Scientist: The target is NAD(P)H-quinone oxidoreductase subunit O from Acaryochloris marina: MAVKKGSLVRIVPEKFENSVEAKASDRRLPPYVFEGTGEVLEIKGDYAQIQFRVPVPTVWLRVDQLEAA

The starting nanobody, numbered sequentially along its chain, is: EVQLVESGGGLVQPGGSLTLSCAASGFSVDDYHMAWYRQAPGKKRELVAGILFFGLTRYMDSVKGRFTISRDNAKNSVYLQMNSLRAEDTAVYYCATDFKGSAEAFWGGDFDLWGQGTLVTVSS

All structures and binding changes here come from computer prediction, not laboratory measurement.

In the first round, what comes of mutating the binder's His33 to Asn, Gly101 to Leu and Asp110 to Gly?

Colleague: Together they are expected to enhance affinity, and this becomes the working design. In CDR3, Leu101 keeps glycine's backbone hydrogen bond with target Asp46 and adds packing against target Lys44, whose long hydrocarbon stem plausibly suits leucine. In CDR1, Asn33 only grazes target Tyr47, where histidine packs against it. Position 110 has no lasting contact either way.

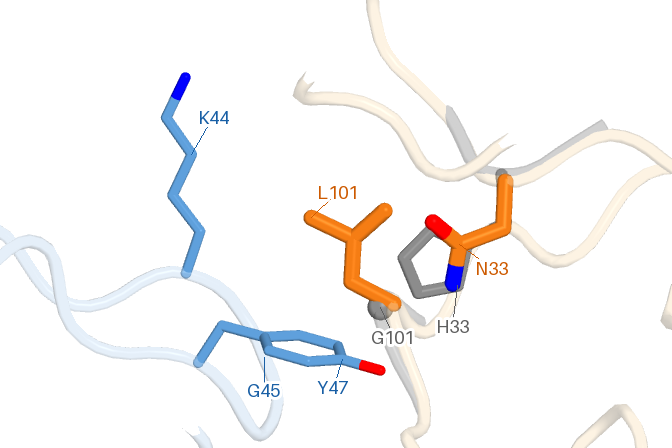
Gly101 to Leu and His33 to Asn, with old side chains gray, new ones orange, and target Lys44, Gly45 and Tyr47 blue. Throughout, dashed lines are the polar contacts of just the one model drawn; a bond that most other predictions lack is treated as absent in the text.

Scientist: What about Ser102 to Asn and Trp107 to Arg, both in CDR3?

Colleague: That variant is predicted to bind more weakly. Trp107 covers Val20 and Ala24 on a target helix. Arginine gives up this nonpolar packing and brings a positive charge near target Arg62, a likely repulsion. Asn102 also loses serine's hydrogen bond to target Asp46, so either mutation could contribute.

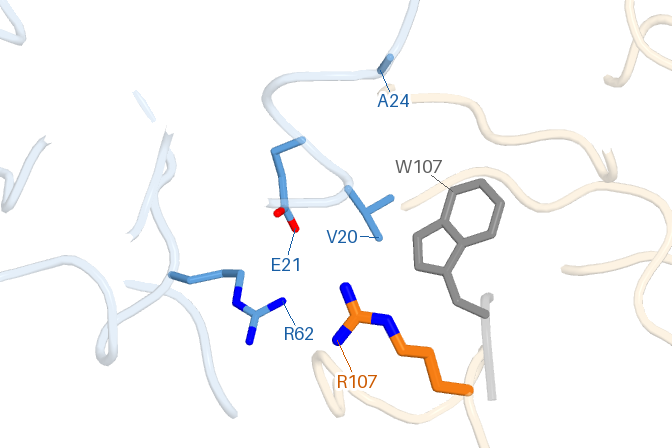
Trp107 to Arg, with target Val20, Glu21, Ala24 and Arg62.

Scientist: And Ser28 to Thr, Asn33 to His and Leu101 to Gly?

Colleague: These are expected to reduce affinity. His33 regains its packing on target Tyr47, but Gly101 has no side chain to lay against target Lys44, and Thr28 makes no stable contact. Gly110 is still present, which suggests the earlier gain owes more to positions 33 and 101.

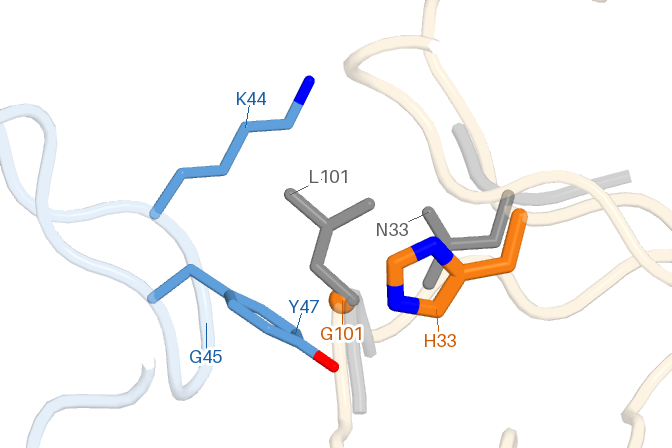
Leu101 to Gly and Asn33 to His, with target Lys44, Gly45 and Tyr47.

Scientist: How do Asn33 to Arg, Arg58 to Lys and Ala103 to His fare?

Colleague: They are predicted to be very harmful. In the working design, CDR2's Arg58 forms a salt bridge with target Glu21, while CDR3's Ala103 nestles against target Asp46, Tyr47 and Arg62. The variant cannot be placed reliably on the target, so its contacts cannot tell us which mutation is responsible.

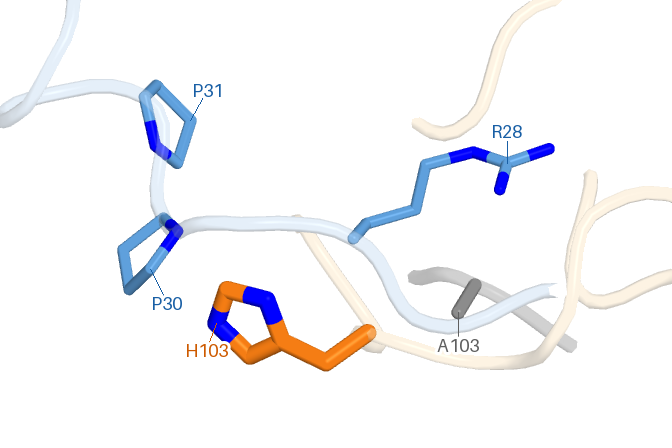
Ala103 to His, with the old binder overlaid on the new pose near target Arg28, Pro30 and Pro31.

Scientist: What happens with Phe54 to Gln and Leu101 to Tyr?

Colleague: The pair is expected to reduce affinity. Phe54, in CDR2, lies against the target's aromatic Tyr47 and Trp60. Glutamine keeps the Trp60 contact and gains a backbone hydrogen bond to target Arg27, but loses Tyr47. Tyr101 preserves leucine's contacts, although binder Phe53 comes away from target Lys44. Poorer packing around the aromatic patch is a reasonable explanation.

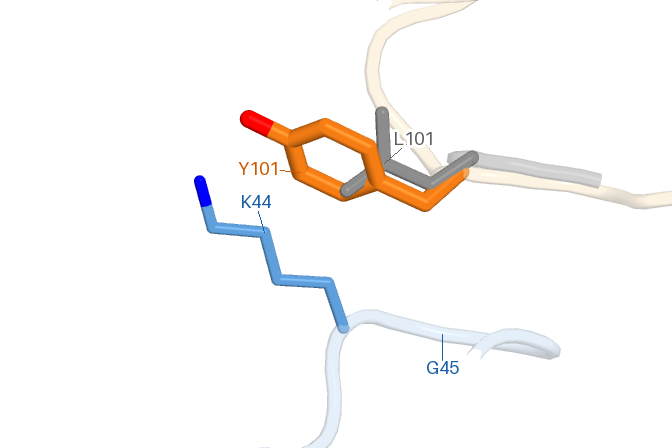
Leu101 to Tyr, with target Lys44 and Gly45.

Scientist: Suppose the mutations are Arg58 to Asp, Leu101 to Glu and Ala103 to Thr.

Colleague: That design is predicted to bind far more weakly, and no dependable arrangement emerges. Judging from the working design, Asp58 would face the target's acidic Glu21, and Glu101 would sit near its Asp46. Repulsion is possible, but that is only an inference.

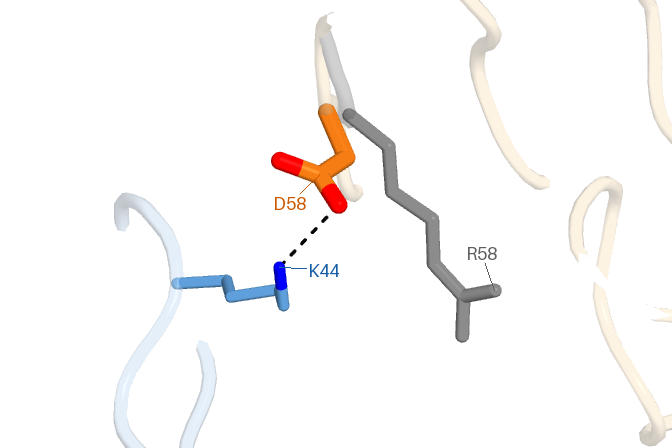
Arg58 to Asp, with the old binder overlaid on the new pose near target Lys44.

Scientist: And Phe54 to Asp with Ala103 to Ser?

Colleague: They are expected to reduce affinity sharply, leaving the binding geometry uncertain. A small, charged aspartate seems a poor substitute for a ring against target Tyr47 and Trp60, though serine may share the blame.

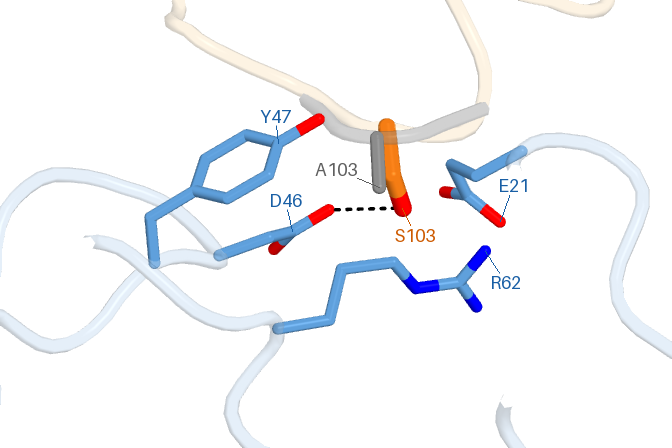
Ala103 to Ser, with target Glu21, Asp46, Tyr47 and Arg62.

Scientist: What about Tyr59 to Val and Ala103 to Phe?

Colleague: These are predicted to be harmless but bring no gain, so the working design stays. Phe103 keeps the backbone hydrogen bond to target Asp46 and rests against target Glu21 and Arg62, so a large side chain can apparently fit here. Val59, in CDR2, gives up only a glancing contact with target Ala24.

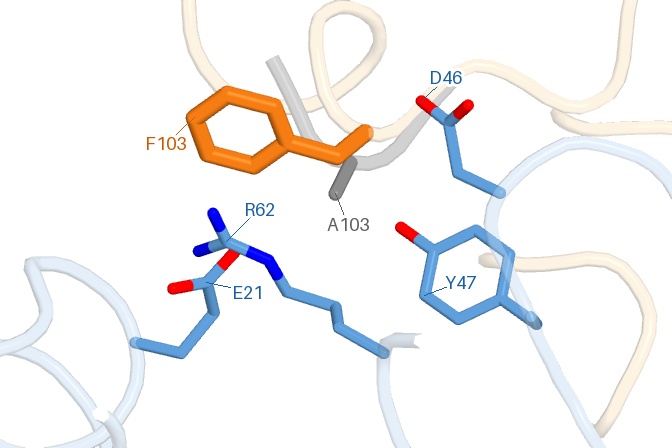
Ala103 to Phe, with target Glu21, Asp46, Tyr47 and Arg62.

Scientist: How does the round with Ser28 to Thr and Lys100 to Arg go?

Colleague: Affinity is expected to stay about the same, and neither mutation is kept. Both are conservative and peripheral: position 28 has no persistent partner, and either basic residue at 100 merely brushes target Gly45.

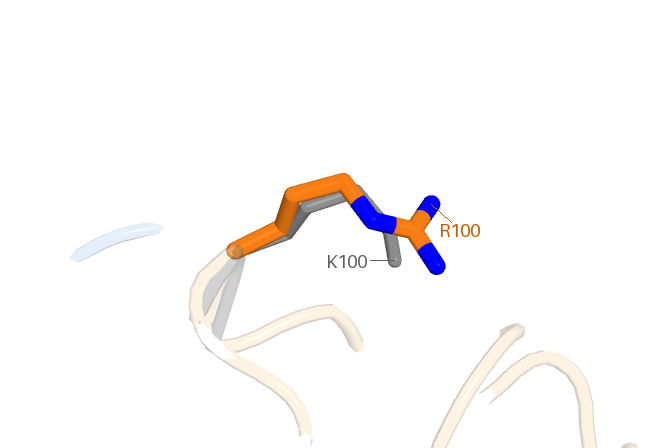
Lys100 to Arg, with no target residue close enough to draw.

Scientist: What of Leu56 to Asp, Arg58 to Tyr and Ala103 to Gln?

Colleague: The variant is predicted to bind slightly more tightly and becomes the working design. Tyr58 trades the salt bridge for packing across target Glu21, Ala24 and Ser25. Asp56 loses leucine's contact with target Arg27, while Gln103 retains target Asp46 and Arg62. CDR2 also gains hydrogen bonds, from Thr57 to target Asp26 and between the backbones of Tyr59 and target Ala24. These may offset the lost salt bridge between framework Lys64 and target Asp26.

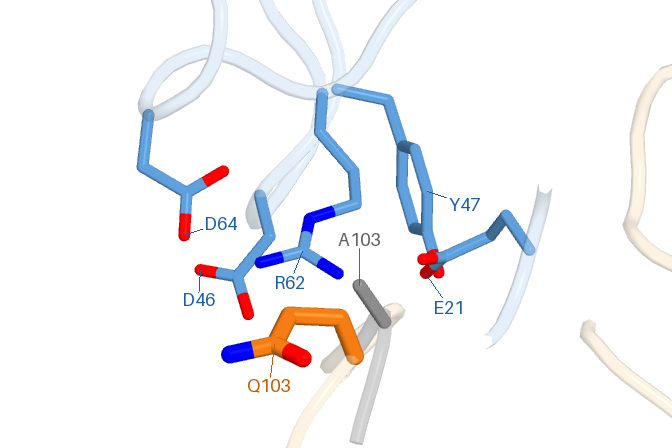
Ala103 to Gln, with target Glu21, Asp46, Tyr47, Arg62 and Asp64.

Scientist: From there, what do Tyr58 to Trp and Tyr59 to Trp do?

Colleague: They are predicted to be harmful. Trp58 reaches target Arg27 but leaves Ala24, and both new CDR2 hydrogen bonds disappear. The bulkier rings may keep this loop from sitting closely, and polar contacts gained elsewhere, including binder Lys64's restored salt bridge, apparently do not compensate.

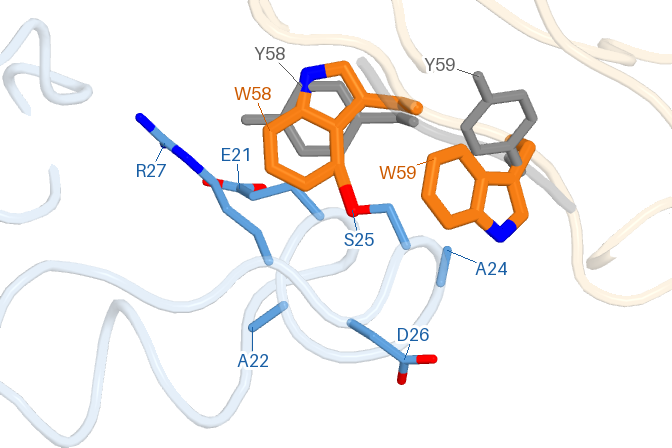
Tyr58 to Trp and Tyr59 to Trp, with target Glu21, Ala24, Ser25, Asp26 and Arg27.

Scientist: And Asn33 to Leu, Phe54 to Leu and Ser102 to Gly?

Colleague: That set is expected to reduce affinity greatly, with no trustworthy placement of the binder. Positions 33 and 102 make only light contacts beforehand, so I suspect leucine cannot replace the flat ring against target Tyr47 and Trp60. Glycine might also loosen CDR3.

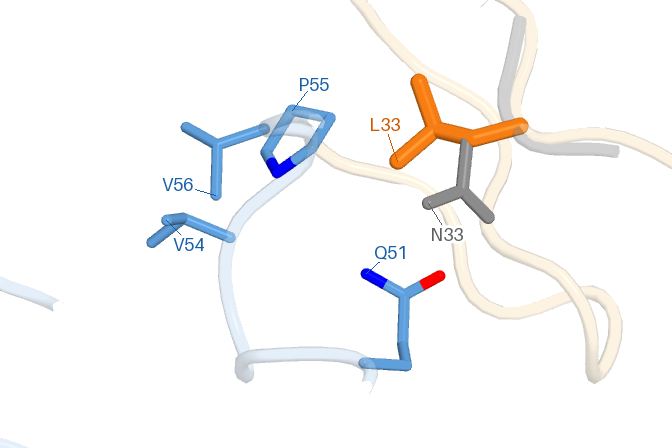
Asn33 to Leu, with the old binder overlaid on the new pose near target Gln51, Val54, Pro55 and Val56.

Scientist: How about Phe53 to Tyr, Thr57 to Gln and Tyr59 to Trp?

Colleague: This design is predicted to bind much more weakly, and its position on the target is unresolved. Phe53 normally sits against target Lys44, Tyr47 and Trp60, where an added hydroxyl might be hard to accommodate. The other two mutations could disturb CDR2's hydrogen bonds to target Asp26 and Ala24.

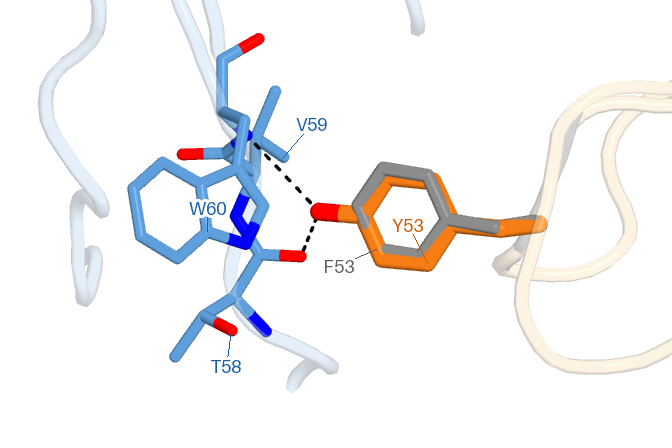
Phe53 to Tyr, with the old binder overlaid on the new pose near target Thr58, Val59 and Trp60.

Scientist: What follows from Phe54 to Val, Tyr59 to Phe and Trp107 to Leu?

Colleague: The combination is predicted to be very harmful. In the working design, Trp107 spans target Val20, Glu21 and Ala24 and hydrogen-bonds to that glutamate, which leucine's side chain cannot do. Shrinking Phe54 as well probably weakens two patches at once, though the new complex is too uncertain to show it.

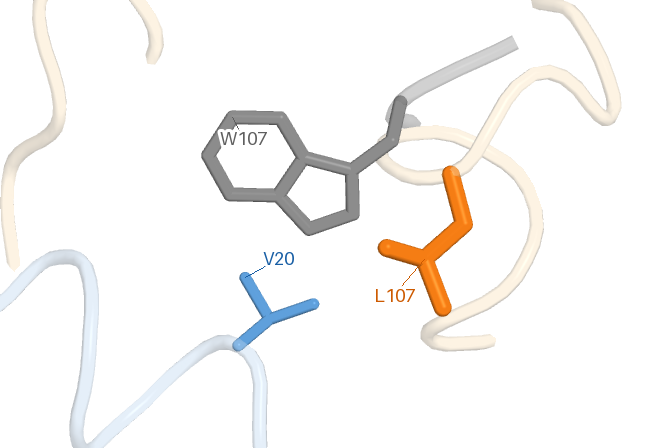
Trp107 to Leu, with the old binder overlaid on the new pose near target Val20.

Scientist: And Tyr58 to Arg with Gln103 to Ala?

Colleague: These reversions are expected to enhance affinity, and both enter the working design. Arg58 recovers the salt bridge with target Glu21 while still lying along target Ala24 and Ser25, so it seems to offer both charge pairing and packing. Ala103 keeps glutamine's contacts.

This design differs from the first round's only by Leu56 to Asp, so that mutation is predicted to be helpful. Asp56 has no steady partner on the target, so its effect may be indirect, perhaps through how CDR2 sits.

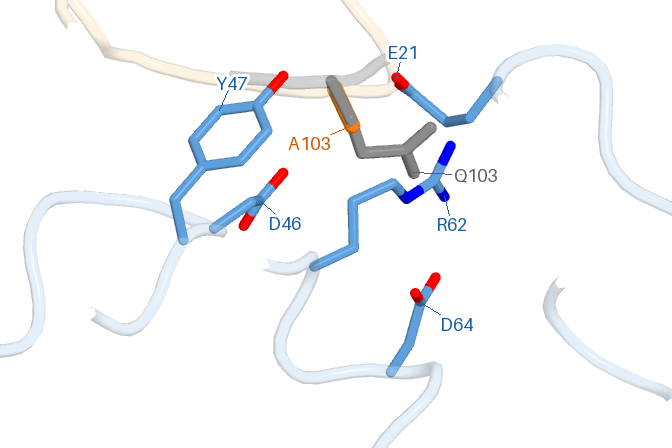
Gln103 to Ala, with target Glu21, Asp46, Tyr47, Arg62 and Asp64.

Scientist: What about Phe54 to Trp and Arg58 to Leu?

Colleague: That variant is predicted to bind far more weakly, without settling into a credible complex. Leucine cannot form the salt bridge with target Glu21, and tryptophan may be too large for phenylalanine's place beside target Tyr47 and Trp60.

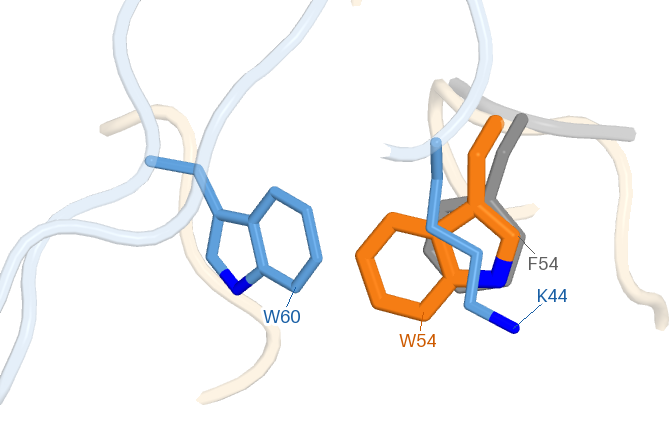
Phe54 to Trp, with the old binder overlaid on the new pose near target Lys44 and Trp60.

Scientist: How do Leu52 to Ser, Thr57 to Ile and Leu101 to Gly fare?

Colleague: They are expected to reduce affinity greatly. Ile57 lacks the hydroxyl to hydrogen-bond with target Asp26, Gly101 loses the packing on target Lys44, and Ser52 gives up faint contacts with target Glu21 and Tyr47. Binder Arg58 and Tyr59 also lose their hold on target Ala24, suggesting a wider disturbance of CDR2.

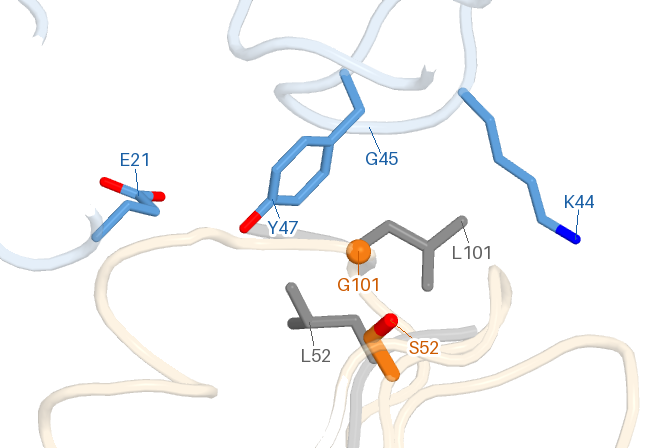
Leu101 to Gly and Leu52 to Ser, with target Glu21, Lys44, Gly45 and Tyr47.

Scientist: Which design comes out best overall?

Colleague: The one carrying His33 to Asn, Leu56 to Asp, Gly101 to Leu and Asp110 to Gly. It is predicted to bind far more tightly than the starting nanobody, with moderate confidence in the modelled interface.

Its sequence is: EVQLVESGGGLVQPGGSLTLSCAASGFSVDDYNMAWYRQAPGKKRELVAGILFFGDTRYMDSVKGRFTISRDNAKNSVYLQMNSLRAEDTAVYYCATDFKLSAEAFWGGGFDLWGQGTLVTVSS

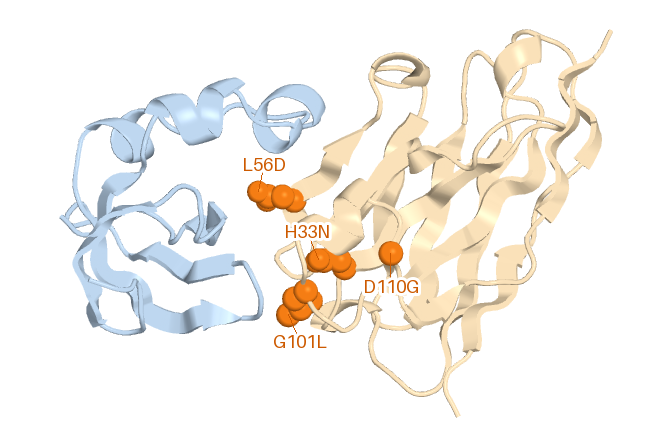
The final complex, with the target pale blue, the binder pale orange and side chains that differ from the start as orange spheres.

Scientist: So what does this target want from a binder?

Colleague: The predictions favor phenylalanines at binder positions 53 and 54 against target Tyr47 and Trp60, and leucine at 101 along target Lys44. At the target's helix, they favor Trp107 over Val20 and Ala24, and an arginine at 58 paired with Glu21. Hydrogen bonds complete the interface, from Thr57 to target Asp26, from Tyr59's backbone to target Ala24, and from the backbone at 101 and 103 to target Asp46. Alanine suffices at 103, although phenylalanine and glutamine appear tolerated, and aspartate is preferred to leucine at 56.

They argue against replacing Phe54 or Trp107, returning 101 to glycine, crowding 58 and 59 with tryptophans, or placing like charges near target Glu21 or Arg62. Those mutations all come in combinations, so each individual warning remains an inference.